Student: The target is the cytotoxic translational repressor of a toxin-antitoxin stability system, from the Patescibacteria group.

Target sequence: MLLTKGTERSFKRLPKKNQEKTKKQFELLLANYRHPSLRARKMPGANYFEARIDIHYRFTFSLVRKGILVLTIGPHDEGLGKK

Starting nanobody, numbered sequentially along the chain: QVQLQESGGGLVQPGGSLRLSCAASGFTFSDYAMYWVRQAPEKGLEWVSTIGALGSLIYYKDSVKGRFTVSRDNAKNTLYLQMNSLKPEDAAQYYCAKLLDGLILLPLDDLDLLYRGQGTQVTVSS

Predicted structure:
Amino acid sequence: MLLTKGTERSFKRLPKKNQEKTKKQFELLLANYRHPSLRARKMPGANYFEARIDIHYRFTFSLVRKGILVLTIGPHDEGLGKK
Amino acid sequence: QVQLQESGGGLVQPGGSLRLSCAASGFTFSDYAMYWVRQAPEKGLEWVSTIGALGSLIYYKDSVKGRFTVSRDNAKNTLYLQMNSLKPEDAAQYYCAKLLDGLILLPLDDLDLLYRGQGTQVTVSS
């Protein structure tokens, strides 16, 4: 699993409880990206997946030659995300 | 030129403590995830710890969790490893290391991808 400094910055901005949940979700992802708690789904027309941290937070990832690349971490903008 | 200079190794008794330091130069230290790896005699390299460029994502090998603490001071371009409750199996040459592209790699599966310093020796006597 690969992360950038930018993705680490997004992680650092999370509330502490969500930081801990994110680390747990990354452990599940490394073991099995299809784990039910992740609720991972491939985004239509894209080469990446969205996965759950909790009811408010999501992360995205892609499968690359080196393994799993984490692309974004942040709030799920479900109420506003249709803009 | 990229340089990583480890220091702080030595001889300790079981249960003892050491603090390793790594002075970094020749690259923008604050942009790079850093790693501690170790090698015992006649064994391969072993990953010990990962710390993200911002010091917020930190991971340990299971056998050192609760005993070792990785940290960094980006203003001083220095990486640290505090080792407490040392055991004979911790005896090794310890290296600080980075990947060429500064990514955070978890788990670190291919240690041949690392650029590492010369190392510092940790010896734990019975």

Tutor: Every structure and binding outcome here is predicted from a model, not measured.

Student: The first variant changes the binder's S to T at position 56, in CDR2. The serine hydrogen-bonds to target E8 and rests against K12. What happens?

Tutor: Computed binding is essentially unchanged, so the starting design remains our template. Threonine keeps those contacts and also reaches target F11, to no evident benefit.

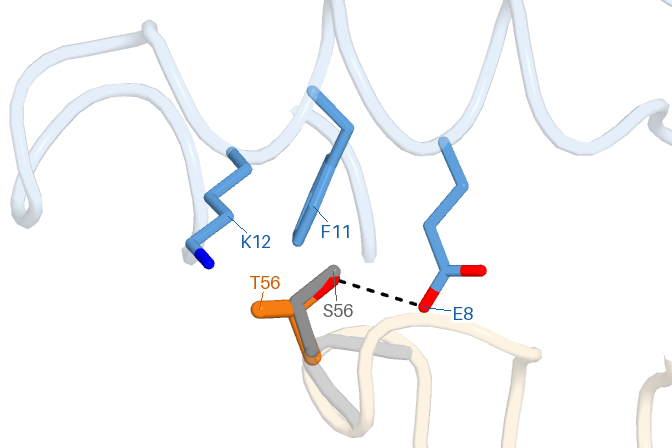
S to T at position 56, with the old side chain gray, the new one orange, and target E8, F11 and K12 blue. Here and below, any dashes link polar atoms that lie close in one sampled model; the text follows the consensus of the predictions, so the two can differ.

Student: What about L to E at position 54? This CDR2 leucine lies against target K5, E8 and R9, and its backbone bonds to E8.

Tutor: That is predicted to destabilize the complex. No reliable pose emerges, but glutamate may lose nonpolar packing and repel target E8, despite the positive charges nearby.

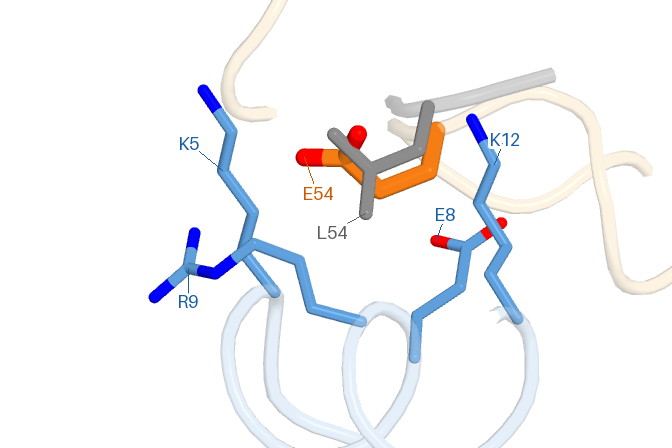
L to E at position 54, beside target K5, E8, R9 and K12.

Student: Next come S to W at position 30, in CDR1, and D to E at position 101, in CDR3. The serine's backbone bonds to target K5, and the aspartate forms a salt bridge with target K66.

Tutor: Computed binding goes down, and the geometry is uncertain. Either tryptophan's bulk or the longer acid could be responsible.

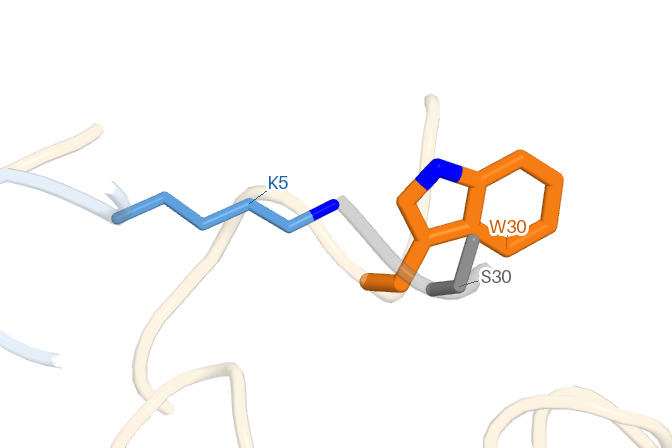
S to W at position 30, near target K5.

Student: And A to E at position 53 with Y to S at position 59, both in CDR2? The alanine touches target K5 and bonds to E8 through its backbone, while the tyrosine grazes target K23 and F26.

Tutor: The pair is predicted to destabilize the complex greatly. Without a dependable structure, I can only suggest that an acid near target E8 is again unwelcome, though losing the ring may also matter.

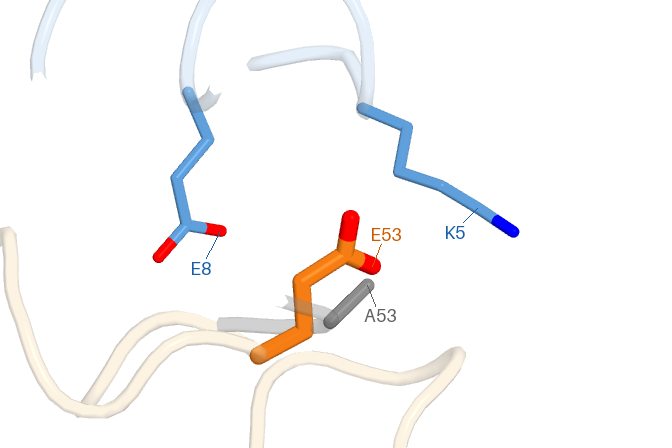
A to E at position 53, with target K5 and E8.

Student: Suppose we change D to Y at position 31 and G to K at position 52. The CDR1 aspartate pairs with target K5, and the CDR2 glycine just brushes target E8.

Tutor: Computed binding goes down sharply, with no trustworthy pose. Tyrosine cannot keep the salt bridge, and lysine may not fit where glycine sits, but their effects can't be separated.

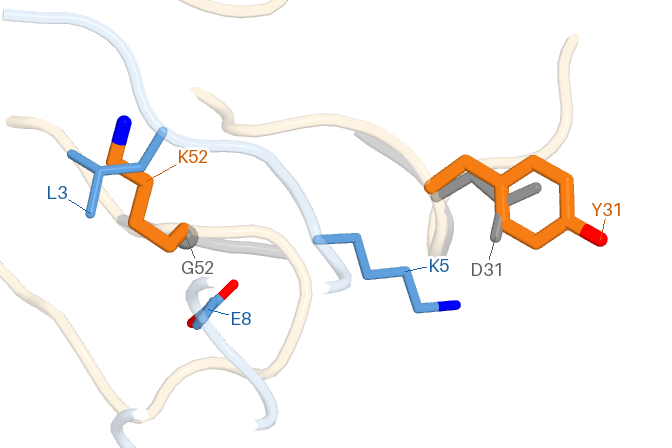
D to Y at position 31 and G to K at position 52, overlaid on the template's pose with target L3, K5 and E8.

Student: What does I to M at position 104 do? This CDR3 isoleucine shares a backbone hydrogen bond with target L3 and leans on L3 and E8.

Tutor: It is predicted to stabilize the complex, and this variant becomes the template. Methionine keeps the bond and the packing with target L3 but gives up E8. Its flexible, unbranched chain may settle more comfortably, although the contacts alone don't explain the gain.

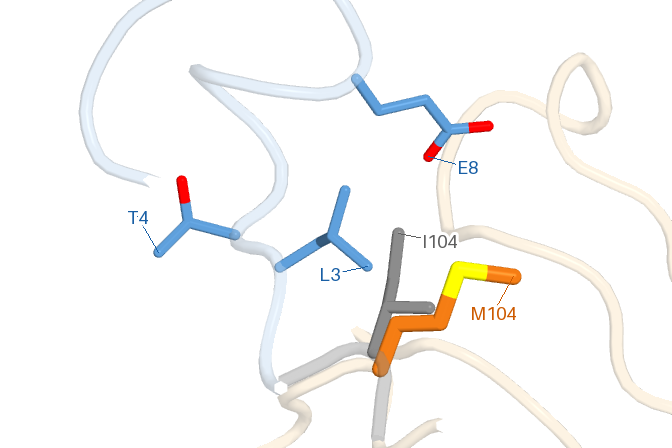
I to M at position 104, among target L3, T4 and E8.

Student: Back at the leucine lying along target K5, E8 and R9, how does L to P at position 54 fare?

Tutor: Computed binding falls steeply. The pose is unresolved, but proline lacks a backbone NH and restricts the loop, so it could disrupt the hydrogen bonding to target E8.

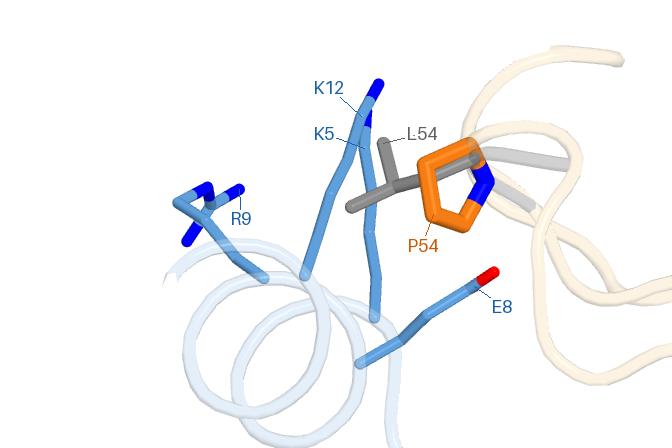
L to P at position 54, overlaid on the template's pose with target K5, E8, R9 and K12.

Student: And M to S at position 104, where methionine sits against target L3?

Tutor: Strong destabilization is predicted, with no convincing pose. Serine could in principle keep the backbone bond, so the likelier loss is nonpolar contact with target L3.

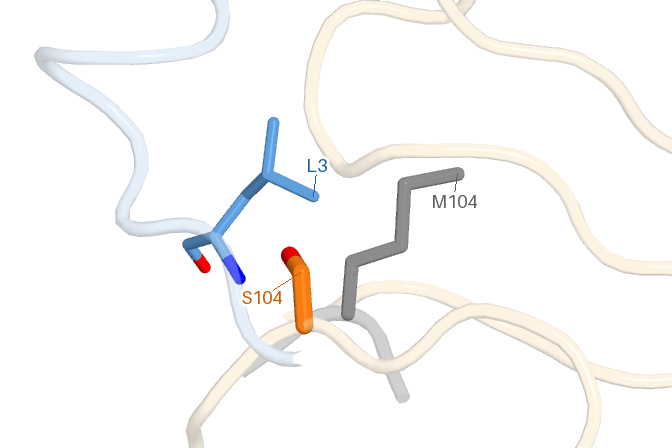
M to S at position 104, next to target L3.

Student: Another variant combines D to E at position 31, L to V at position 103, M to F at position 104 and L to I at position 106. In that order, the old residues contact target K5, L2 and T4 together, L3, and M1.

Tutor: Computed binding goes far down, and the new contacts can't be assigned. Branching near the backbone or a rigid ring might disturb CDR3's pairing with the target's first residues, but no single substitution can be blamed.

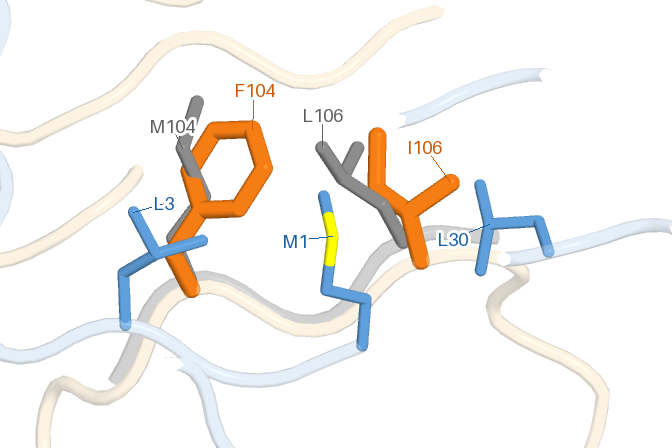
M to F at position 104 and L to I at position 106, with target M1, L3 and L30.

Student: What about just L to V at position 106? The leucine touches target M1, and their backbones are hydrogen-bonded.

Tutor: The substitution is predicted to destabilize the complex. The bond survives but the packing on target M1 disappears, suggesting that valine is too short in this setting.

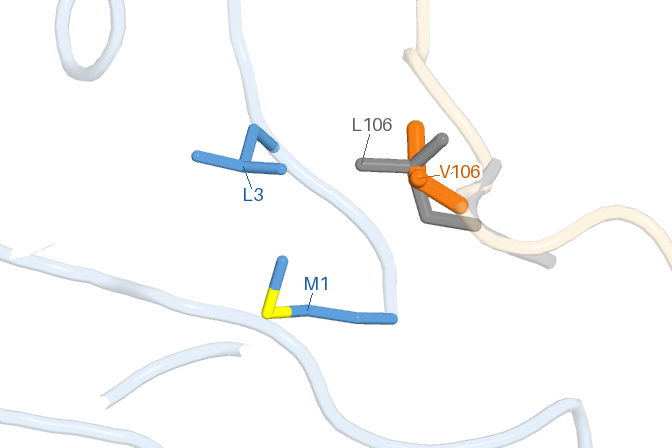
L to V at position 106, beside target M1 and L3.

Student: Now take A to Y at position 53 with Y to W at position 59. The alanine contacts target K5 and E8, and in this template the tyrosine rests on target K23.

Tutor: Computed binding goes up, and both substitutions enter the template. Binder Y53 keeps alanine's contacts, adds target T4 and hydrogen-bonds to the backbone of L3. Binder W59 meets target L3 and bonds to E27. Elsewhere, the backbone of binder I58 gains a bond to target K23, while binder L103 leaves target T4. The larger rings plausibly fill unused space, though either could supply the gain.

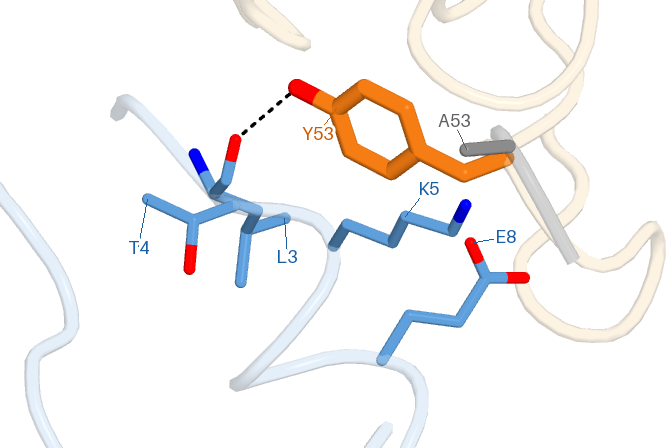
A to Y at position 53, with target L3, T4, K5 and E8.

Student: Consider S to A at position 56, W to Y at position 59, L to V at position 106 and P to K at position 107. On the target, the serine contacts E8, F11 and K12, the tryptophan L3 and E27, and the leucine M1 and L30. The proline only skims L30.

Tutor: Together they are predicted to stabilize the complex, giving a new template. Binder K107 forms a salt bridge with target E27 and lies against L30, while binder V106 here reaches both target M1 and L30. Binder A56 trades its side-chain bond to target E8 for packing, which binder Y53 also gains there. Binder Y59 makes only glancing contacts, and G55 and I58 lose their backbone bonds to the target. The new charge pair may outweigh these losses, but it isn't tested alone.

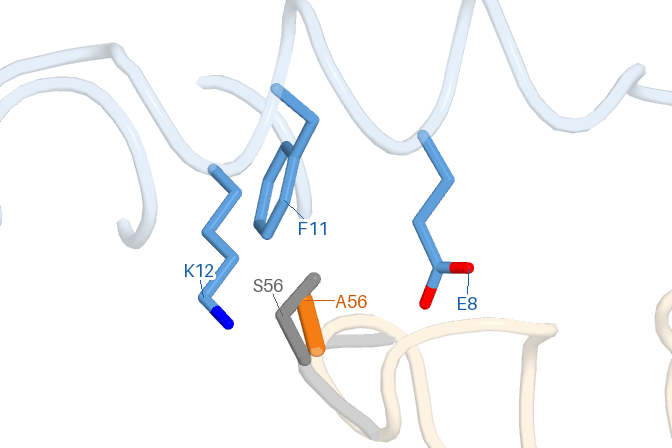
S to A at position 56, against target E8, F11 and K12.

Student: What if we make A to S at position 56, M to A at position 104, V to L at position 106 and K to P at position 107? The alanine sits by target E8, F11 and K12, and the CDR3 residues cover target M1, L3, E27 and L30.

Tutor: Computed binding drops a long way. Serine regains its bond to target E8, but the salt bridge to E27 is gone. Binder A104 still touches target L3, presumably with less surface than methionine. Both losses may contribute.

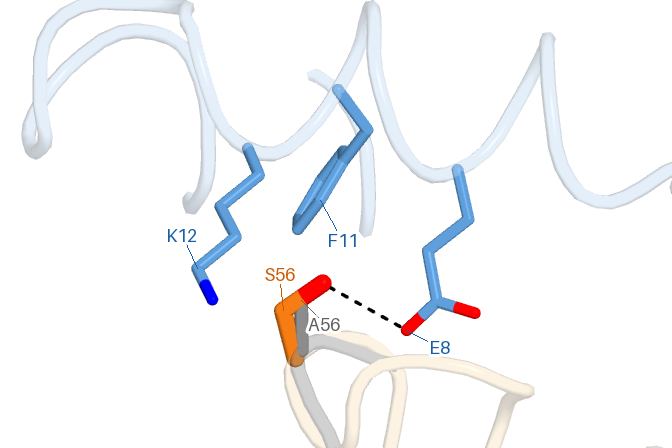
A to S at position 56, with target E8, F11 and K12.

Student: Then there is A to V at position 56, L to R at position 57, Y to F at position 59 and D to E at position 101. The alanine and leucine nestle against target E8 and F11, the tyrosine lightly meets target M1, F26, E27 and L30, and the aspartate pairs with target K66.

Tutor: This set is predicted to destabilize the complex severely. Crowding or buried charge near target F11 is possible, but there is no reliable structure to confirm it.

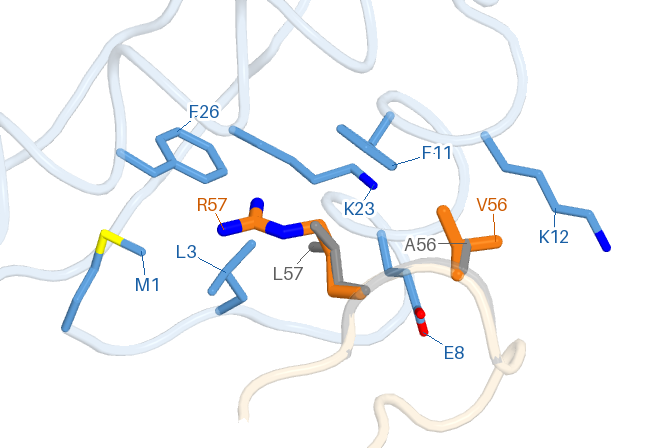
L to R at position 57 and A to V at position 56, overlaid on the template's pose with target residues including E8, F11 and K12.

Student: How about S to E at position 30, whose backbone bonds to target K5?

Tutor: Computed binding holds about level, so the template keeps serine. Glutamate retains the bond and adds a salt bridge to target K5, whose benefit may be offset by the cost of shedding water.

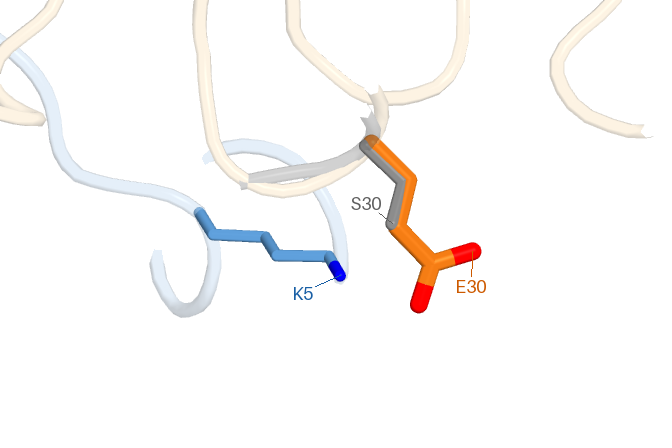
S to E at position 30, beside target K5.

Student: And Y to H at position 59 with D to E at position 101? The tyrosine skirts target M1, F26, E27 and L30, and the aspartate bridges to target K66.

Tutor: Computed binding goes down substantially. Glutamate keeps the bridge, histidine only grazes target E27, and binder V106 and K107 both lose contact with target L30. Tyrosine may support that neighboring packing, or the longer acid may shift CDR3.

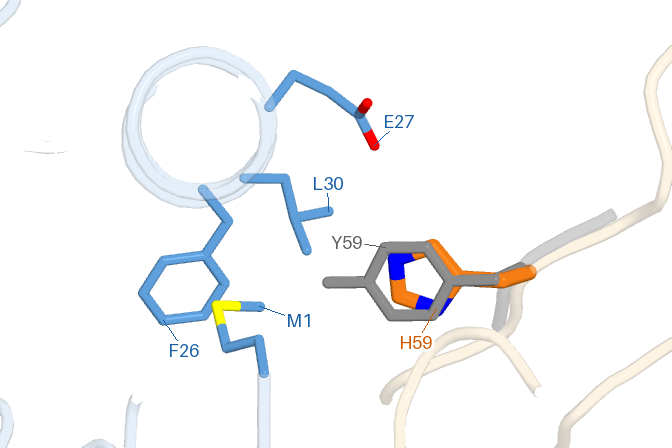
Y to H at position 59, with target M1, F26, E27 and L30.

Student: Which design ranks highest overall?

Tutor: The current template, whose computed binding is far above the start's. It carries A to Y at position 53, S to A at position 56, I to M at position 104, L to V at position 106 and P to K at position 107.

Its sequence: QVQLQESGGGLVQPGGSLRLSCAASGFTFSDYAMYWVRQAPEKGLEWVSTIGYLGALIYYKDSVKGRFTVSRDNAKNTLYLQMNSLKPEDAAQYYCAKLLDGLMLVKLDDLDLLYRGQGTQVTVSS

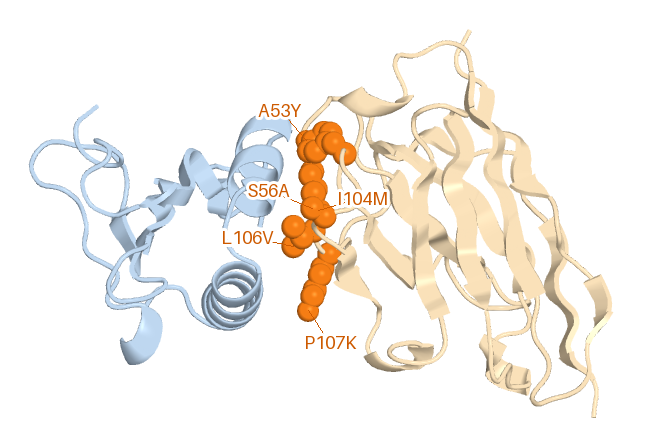
The final complex, with the target pale blue, the binder pale orange and side chains that differ from the start as orange spheres.

Student: So what does this target want from a binder?

Tutor: The predictions favor a CDR2 whose backbone bonds to target E8 while uncharged side chains cover the surrounding helix: tyrosine at 53, leucines at 54 and 57, and a small residue at 56. In CDR3, they favor backbone pairing with target M1 and L3, a long, flexible nonpolar chain at 104, and a nonpolar residue at 106 that reaches target M1. Binder D31, D101 and K107 pair with target K5, K66 and E27, respectively. Of the retained substitutions, only methionine at 104 shows a benefit by itself.

They disfavor glutamate or proline at 54 and serine at 104. Acid at 53, bulk at 52, arginine at 57 and glutamate at 101 are suspect, though seen only in combinations. An extra contact alone, as with threonine at 56 or glutamate at 30, need not raise predicted binding.